Engineer: The target is V-type ATP synthase subunit F from Bacillota: MYKIGVIGDRESVLGFKAIGLDVFPCSRSEDAEKVLHRLAKEGYAIIYITEVLASEMIEDIDRYKEEMIPAVITIPGKEGSTGEGMRSVSKAVERAVGADILFGGENR

The starting binder is an antibody Fv: VH: EVQLVQSGGGLVKPGGSLRLSCAASGITLSDYAMSWVRQAPGKGLEWVSVIYTDGSTYYADSVKGRFTISRDNSKNTLYLQMNSLRAEDTAVYYCARMPFFVITSTDFHYWGQGTLVTVSS VL: DIQMTQSPSSLSASVGDRVTITCRASQSKSLSVNWYQQKPGKAPKLLIYAEDFLQSGVPSRFSGSGSETEFTLTISSLHPDDFATYYCQQEDFNDRYTFGQGTKVEIK

Predicted complex (target, then binder):
Amino acid sequence: MYKIGVIGDRESVLGFKAIGLDVFPCSRSEDAEKVLHRLAKEGYAIIYITEVLASEMIEDIDRYKEEMIPAVITIPGKEGSTGEGMRSVSKAVERAVGADILFGGENR
Amino acid sequence: EVQLVQSGGGLVKPGGSLRLSCAASGITLSDYAMSWVRQAPGKGLEWVSVIYTDGSTYYADSVKGRFTISRDNSKNTLYLQMNSLRAEDTAVYYCARMPFFVITSTDFHYWGQGTLVTVSS
Amino acid sequence: DIQMTQSPSSLSASVGDRVTITCRASQSKSLSVNWYQQKPGKAPKLLIYAEDFLQSGVPSRFSGSGSETEFTLTISSLHPDDFATYYCQQEDFNDRYTFGQGTKVEIK
């Protein structure tokens, strides 16, 4: 089963717990950099990071550009969590989790 | 139901070796970071070692160079190889999936039952 | 290494009392702080993870709080079943794990 994590400020990311994602609250990019590398050691297949944090840690994210795992994906922050953008991201994440479950045993 | 069943403890002389085992059921060990934690008689808990899913390992300074954590994925079993044992290594040893900086909808944080290791002349 | 210092090292209290146990980290570099209960002859039991999240199946009279270097475990109304030793535990950014020395709670 693939592990999927979300890094970002608590207000932006805590809701993803409800759809089965692992949530990693961070407000500072220095902490988020260490969390990112730790999740890579934990074998996370997909790691979402909120835009504000991601903009402050581009070099750490770029380390994974050529890796098949983890896939590091930037998402909108808390402004999107109260509007249409965050709802769209939540739905995309839900589809990824669902598709992952459907194909995990067959496409490996 | 998740279970961590430990074995391999016992009495050993100083300088000896022992391998502890922790067999898992209900989970796949290779999906998680796993730790060994020990507790000397009448004392508090002391972290010993961790193995991450990518196979990287870390050790407390008190055991580094003497102990080796490993995992056999085909047997779903965690090991602690303990060499050059000393009297101060006498403790109950637990295998555990300890929580880390994560908030999840389904928690798995389990400890084995503990295995006594006694290092004595 | 980050040291975790618990206080008090022991306490006696009556059923119904509010109990607070404090844990101080030597540096503000803890990635997460967790709390465990241990009864004689048993493996530790997780109570609180990530500073203030209650583990499934743990009574709501237990709560956690704190950040940076100061963390607390609170038992809002002590029960006879709460006689035990309590440990804080931190994970730092250097892949090190440290337990506090423990707090023994005795019921009068």

Where do they meet?

Analyst: The site spans a helix bearing Asp31, Lys34, Arg38, Lys41 and Glu42, and a neighboring strand from Asp22 to Pro25. Target residues have no prefix, while H: and L: mark the antibody's heavy and light chains, each numbered sequentially. All structures and outcomes here are computed predictions, with no laboratory measurement behind them.

Engineer: What happens with serine in place of H:Tyr58, phenylalanine in place of L:Leu31 and aspartate in place of L:Glu91?

Analyst: H:Tyr58 hydrogen-bonds to Lys41, L:Leu31 grazes Val35 and Arg38, and L:Glu91 forms a salt bridge with Arg38. This variant is predicted to bind better and becomes the parent, the design that receives further mutations. L:Asp91 keeps the bridge, the other new residues make no stable contact, and L:Ser30 now meets Asp31. The shorter acid may suit Arg38, but no single mutation can take the credit.

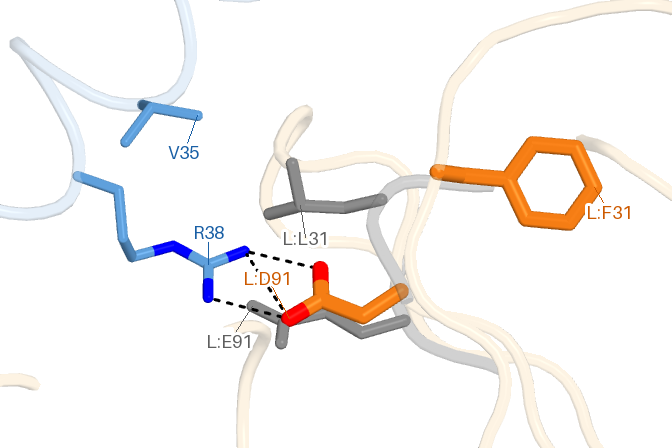
Aspartate in place of L:Glu91 and phenylalanine in place of L:Leu31 near Val35 and Arg38, with old side chains gray, new ones orange and target residues blue. Only one of the repeated predictions is pictured each time, with dashes for its possible hydrogen bonds; the text counts only contacts that most of the models share.

Engineer: What about phenylalanine in place of H:Asp31, asparagine in place of H:Val102 and phenylalanine in place of L:Asp95?

Analyst: The H:Asp31 backbone hydrogen-bonds to Lys3, H:Val102 rests against Asp22 and Phe24, and L:Asp95 pairs with Arg38 and Lys41. Predicted binding is worse, so the parent stays. The Lys3 bond survives, and H:Asn102 touches Phe24 and bonds to the Val23 backbone, but L:Phe95 finds no partner. Losing those salt bridges is a plausible cause, though not an isolated one.

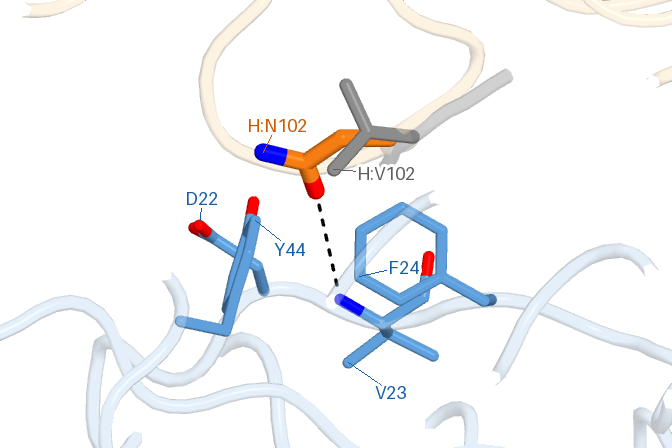
Asparagine in place of H:Val102, with Asp22, Val23, Phe24 and Tyr44.

Engineer: And tyrosine in place of L:Asp91?

Analyst: That CDR-L3 aspartate pairs with Arg38. The variant is predicted to bind far worse and is dropped. No reliable pose emerges, so its contacts are unknown. Presumably a bulky, neutral ring cannot stand in for a small acid beside arginine.

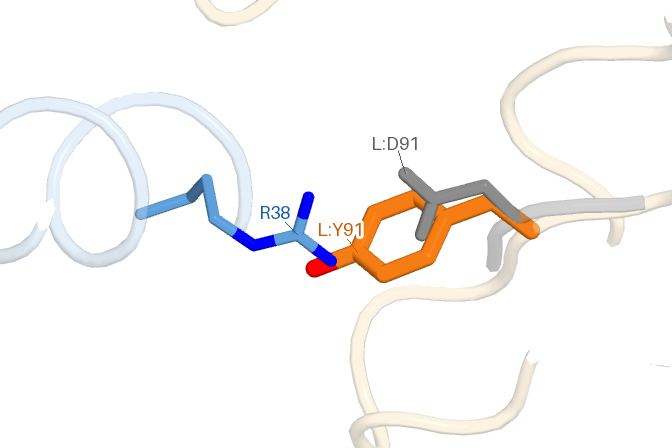
Tyrosine in place of L:Asp91, overlaid on the parent's pose beside Arg38.

Engineer: How does glutamine in place of H:Asp31 fare?

Analyst: This CDR-H1 residue bonds to Lys3 through its backbone. Predicted binding is about the same, and the parent is kept. Glutamine makes the same bond, which probably explains why the side chain matters little.

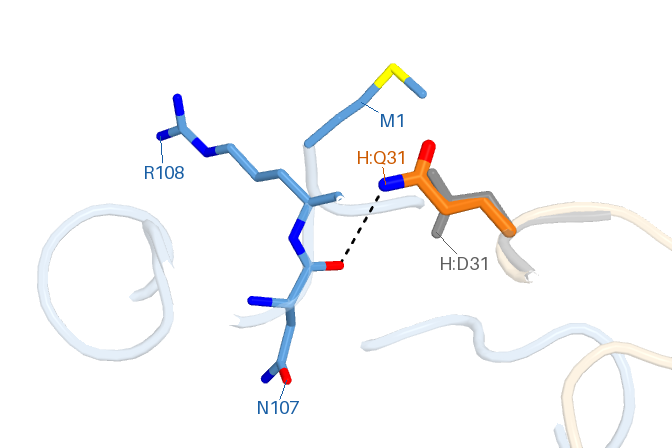
Glutamine in place of H:Asp31, with Met1, Asn107 and Arg108.

Engineer: What of threonine in place of L:Asp52 and aspartate in place of L:Phe53?

Analyst: In CDR-L2, L:Asp52 brushes Arg10 and L:Phe53 lies against it. The variant is predicted to bind about as well as the parent, which stays. Neither new residue holds a contact, suggesting that Arg10 contributes little.

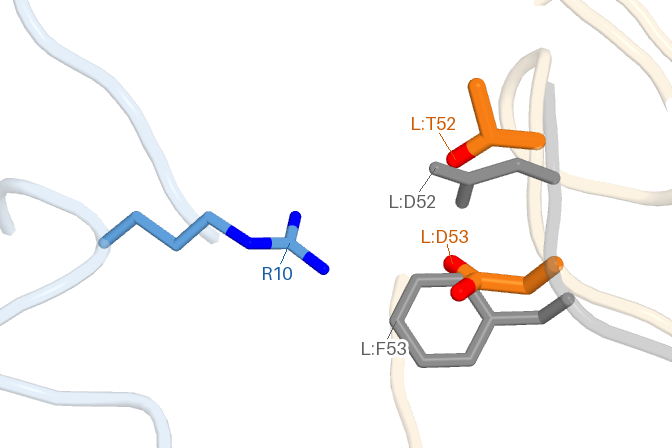
Threonine in place of L:Asp52 and aspartate in place of L:Phe53, with Arg10.

Engineer: And valine in place of H:Thr53?

Analyst: This CDR-H2 threonine hydrogen-bonds to the backbone of Lys41 and Glu42 and leans on Glu42. With valine, the design is predicted to bind better and becomes the parent. H:Val53 makes a backbone-to-backbone bond with Lys41 and fits against Glu42 and Gly43, while H:Phe100 gains contact with Arg38. Swapping a hydroxyl for a methyl probably improves packing while the main chain supplies the hydrogen bond.

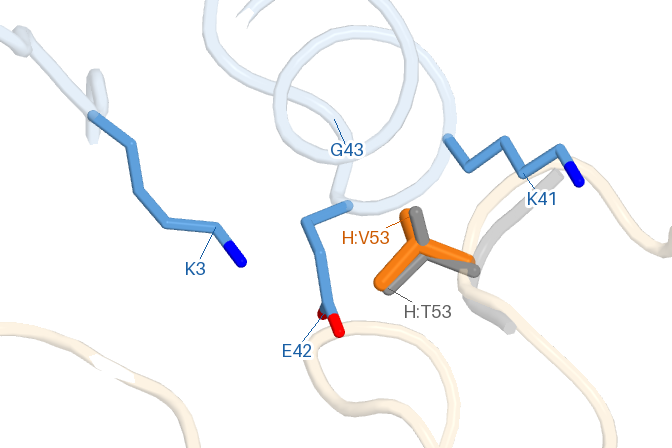
Valine in place of H:Thr53, with Lys3, Lys41, Glu42 and Gly43.

Engineer: What comes of tyrosine in place of H:Ser58 with glutamate in place of H:Val102?

Analyst: The serine has no stable contact, and the valine touches Asp22 and Phe24. Predicted binding hardly changes, so neither mutation is kept. H:Tyr58 bonds to Lys41, but H:Glu102 only skims Asp22, and the backbone bonds from H:Asp31 to Lys3 and H:Ile103 to Val23 disappear. These changes may offset each other or simply be minor.

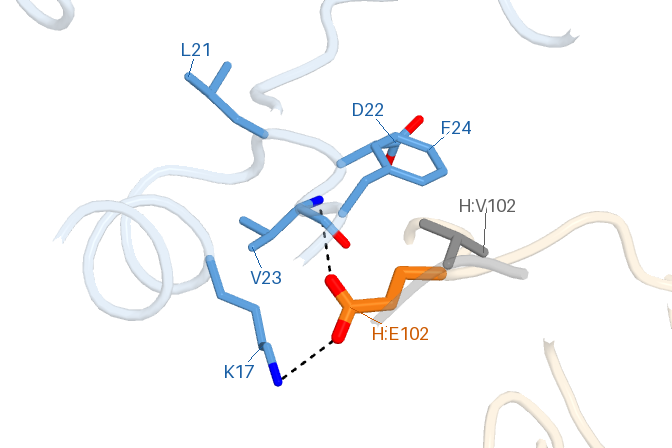
Glutamate in place of H:Val102, with Lys17 and Leu21 through Phe24.

Engineer: How about tyrosine in place of H:Phe100 and leucine in place of L:Asp95?

Analyst: H:Phe100, in CDR-H3, nestles among Phe24, Arg38, Leu39, Glu42 and Tyr44, and L:Asp95 pairs with Lys41. This variant is predicted to bind worse and is set aside. H:Tyr100 hydrogen-bonds to Tyr44 but leaves Leu39 and Glu42, L:Leu95 trades the salt bridge for contact with Arg38, and H:Val53 loses its Lys41 bond. The added hydroxyl, the missing charge or both could be responsible.

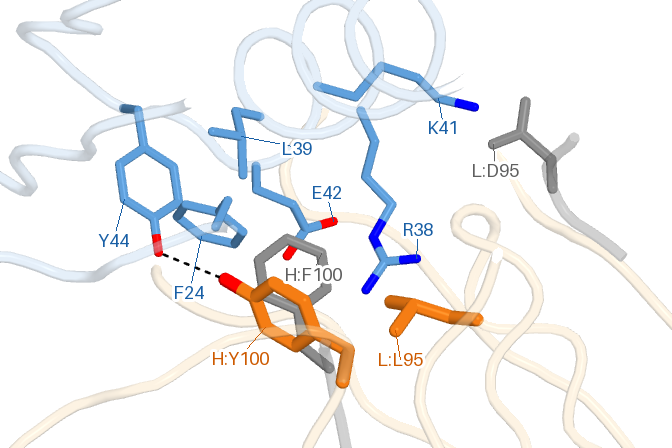
Tyrosine in place of H:Phe100 and leucine in place of L:Asp95, with Phe24, Arg38, Lys41 and Tyr44.

Engineer: What about aspartate in place of H:Phe101, isoleucine in place of L:Ser30 and leucine in place of L:Tyr97?

Analyst: H:Phe101 covers Phe24 and Pro25, L:Ser30 touches Asp31, and L:Tyr97 hydrogen-bonds to Arg38. The prediction is worse binding, leaving the parent unchanged. None of the replacements keeps a stable contact. Aspartate is a poor match for a nonpolar patch and leucine lacks tyrosine's hydroxyl, so several losses may contribute.

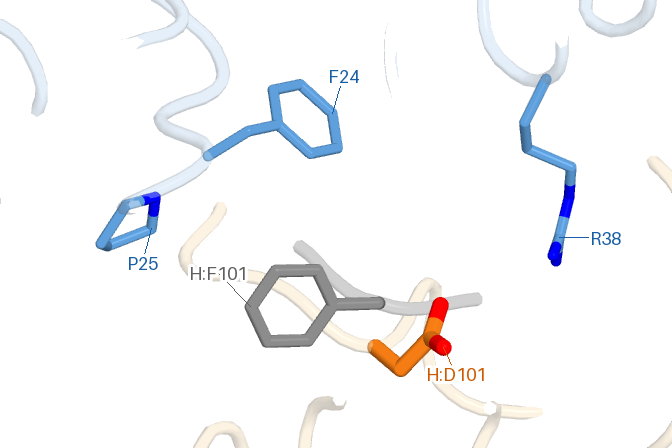
Aspartate in place of H:Phe101, with Phe24, Pro25 and Arg38.

Engineer: And tyrosine in place of H:Ser58 by itself?

Analyst: This CDR-H2 serine has no lasting partner. The variant is predicted to bind about the same and is not retained. Tyrosine lies along Lys41 and hydrogen-bonds to it, apparently adding little at a lysine that other residues already engage.

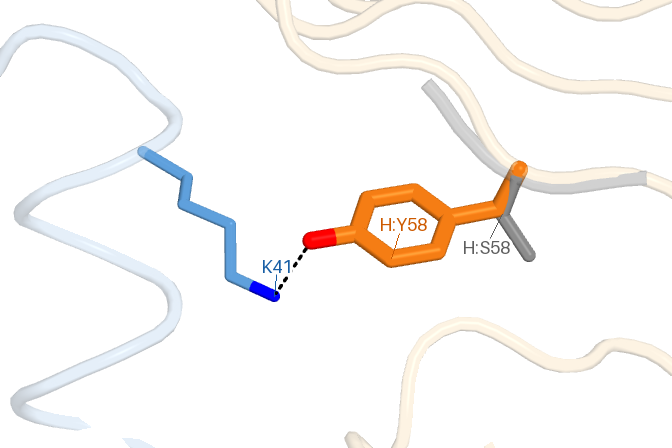
Tyrosine in place of H:Ser58, with Lys41.

Engineer: What happens with leucine in place of H:Ser56 and isoleucine in place of H:Phe100?

Analyst: H:Ser56 just reaches Lys41, while H:Phe100 sits between Phe24 and the helix. Binding is predicted to be far worse, and the parent stands. H:Leu56 now rests on Lys41, but H:Ile100 only grazes Phe24, Glu42 and Tyr44. The smaller, branched side chain probably cannot fill the ring's space, although the leucine may share the blame.

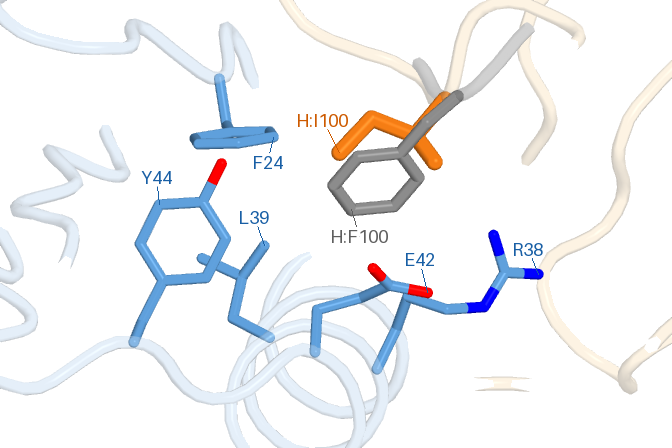
Isoleucine in place of H:Phe100, with Phe24, Arg38, Leu39, Glu42 and Tyr44.

Engineer: And leucine in place of H:Met98?

Analyst: This CDR-H3 methionine makes no consistent target contact. Predicted binding stays level, so methionine remains. Leucine makes none either, as might be expected of a conservative mutation off the contact surface.

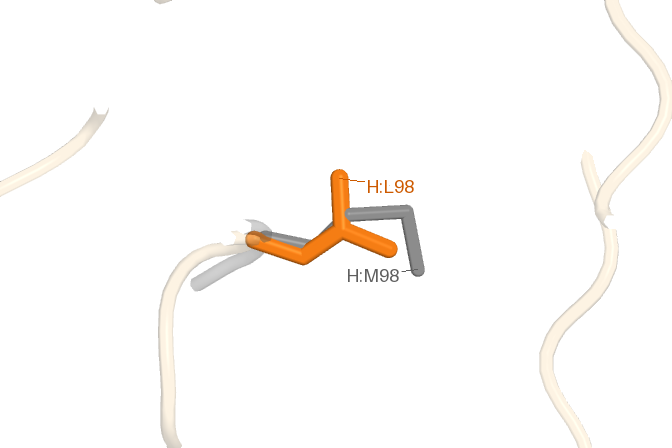
Leucine in place of H:Met98, with no target residue near enough to show.

Engineer: How about isoleucine in place of H:Leu29 with tyrosine in place of H:Ser58?

Analyst: Neither original residue steadily touches the target. The variant is predicted to bind much like the parent, which is kept. H:Ile29 stays out of contact, and the H:Tyr58 bond to Lys41 again seems to add little.

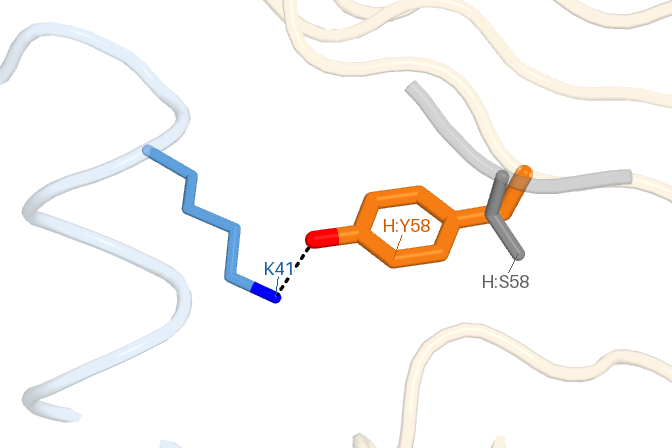
Tyrosine in place of H:Ser58, beside Lys41.

Engineer: How about isoleucine in place of L:Lys29 with tyrosine in place of H:Ser58?

Analyst: L:Lys29, in CDR-L1, sits close to the likewise positive Lys34, and H:Ser58 has no stable partner. This variant is predicted to bind far better and becomes the parent. H:Tyr58 engages Lys41 as before. L:Ile29 makes no steady contact itself, but nearby L:Phe31 now settles against Asp31, Lys34 and Val35. Since tyrosine alone changes little, the light-chain mutation appears decisive, perhaps in concert with it. Removing the repulsion probably lets the loop lie against the helix.

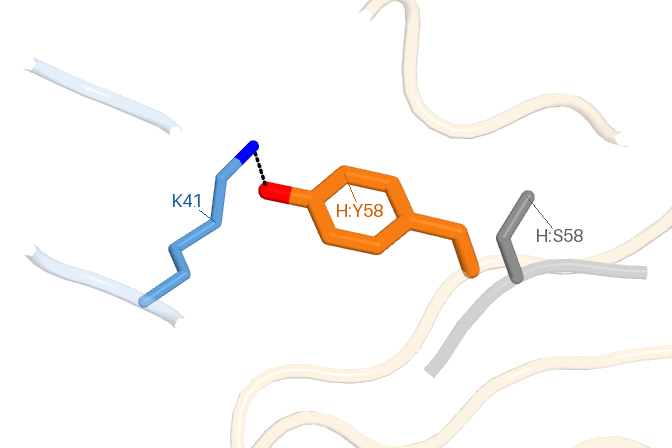
Tyrosine in place of H:Ser58, shown with Lys41.

Engineer: And tryptophan in place of L:Asp92?

Analyst: This CDR-L3 aspartate forms a salt bridge with Lys34. The variant is predicted to bind far worse and is discarded. Tryptophan touches Asp31 and Lys34, but L:Phe31 loses Lys34 and Val35, and L:Asp91 loses its bridge to Arg38. The large ring likely displaces its neighbors as well as removing a charge pair.

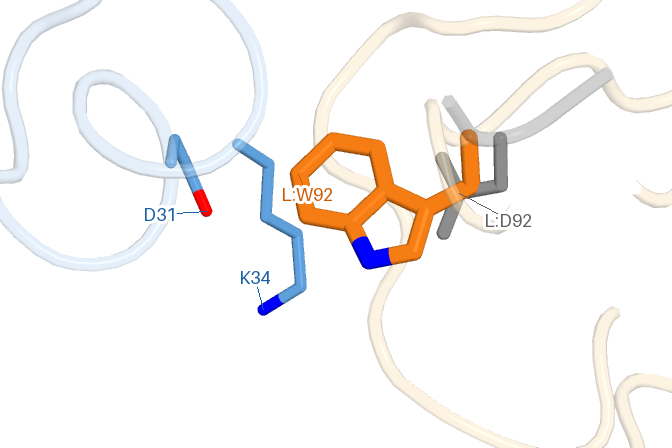
Tryptophan in place of L:Asp92, with Asp31 and Lys34.

Engineer: Which design is best overall?

Analyst: The one carrying H:Val53, L:Ile29, L:Phe31 and L:Asp91, with H:Tyr58 restored. It has a confidently modelled interface and is predicted to bind far better than the starting antibody: VH: EVQLVQSGGGLVKPGGSLRLSCAASGITLSDYAMSWVRQAPGKGLEWVSVIYVDGSTYYADSVKGRFTISRDNSKNTLYLQMNSLRAEDTAVYYCARMPFFVITSTDFHYWGQGTLVTVSS VL: DIQMTQSPSSLSASVGDRVTITCRASQSISFSVNWYQQKPGKAPKLLIYAEDFLQSGVPSRFSGSGSETEFTLTISSLHPDDFATYYCQQDDFNDRYTFGQGTKVEIK

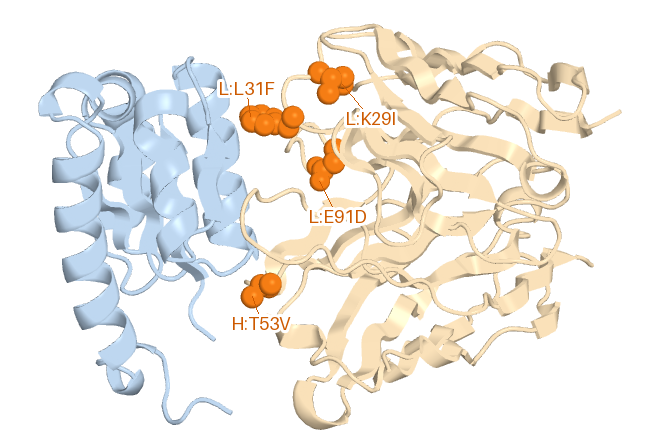
The whole final complex, with the target pale blue, the binder pale orange and side chains that differ from the start as orange spheres.

Engineer: What does this target want from a binder?

Analyst: The predictions favor acids facing the helix's positive residues: L:Asp91 at Arg38, L:Asp92 at Lys34 and, less certainly, L:Asp95 at Lys41. They also favor an uncharged residue at L:29, with L:Phe31 against the helix, and a small nonpolar H:Val53 beside Glu42 and Gly43. Phenylalanine appears preferred at H:100, between Phe24 and the helix, and L:Tyr97 offers Arg38 a hydrogen bond, though both are changed only alongside other mutations. H:Val102, H:Ile103 and H:Thr104 cover the strand and nearby Lys17, while H:31, H:58, H:98, L:52 and L:53 tolerate some change.

They disfavor a positive charge near Lys34, bulky aromatics at L:91 or L:92, and probably losing the ring at H:100. An added contact does not by itself improve predicted binding, especially when it costs a salt bridge.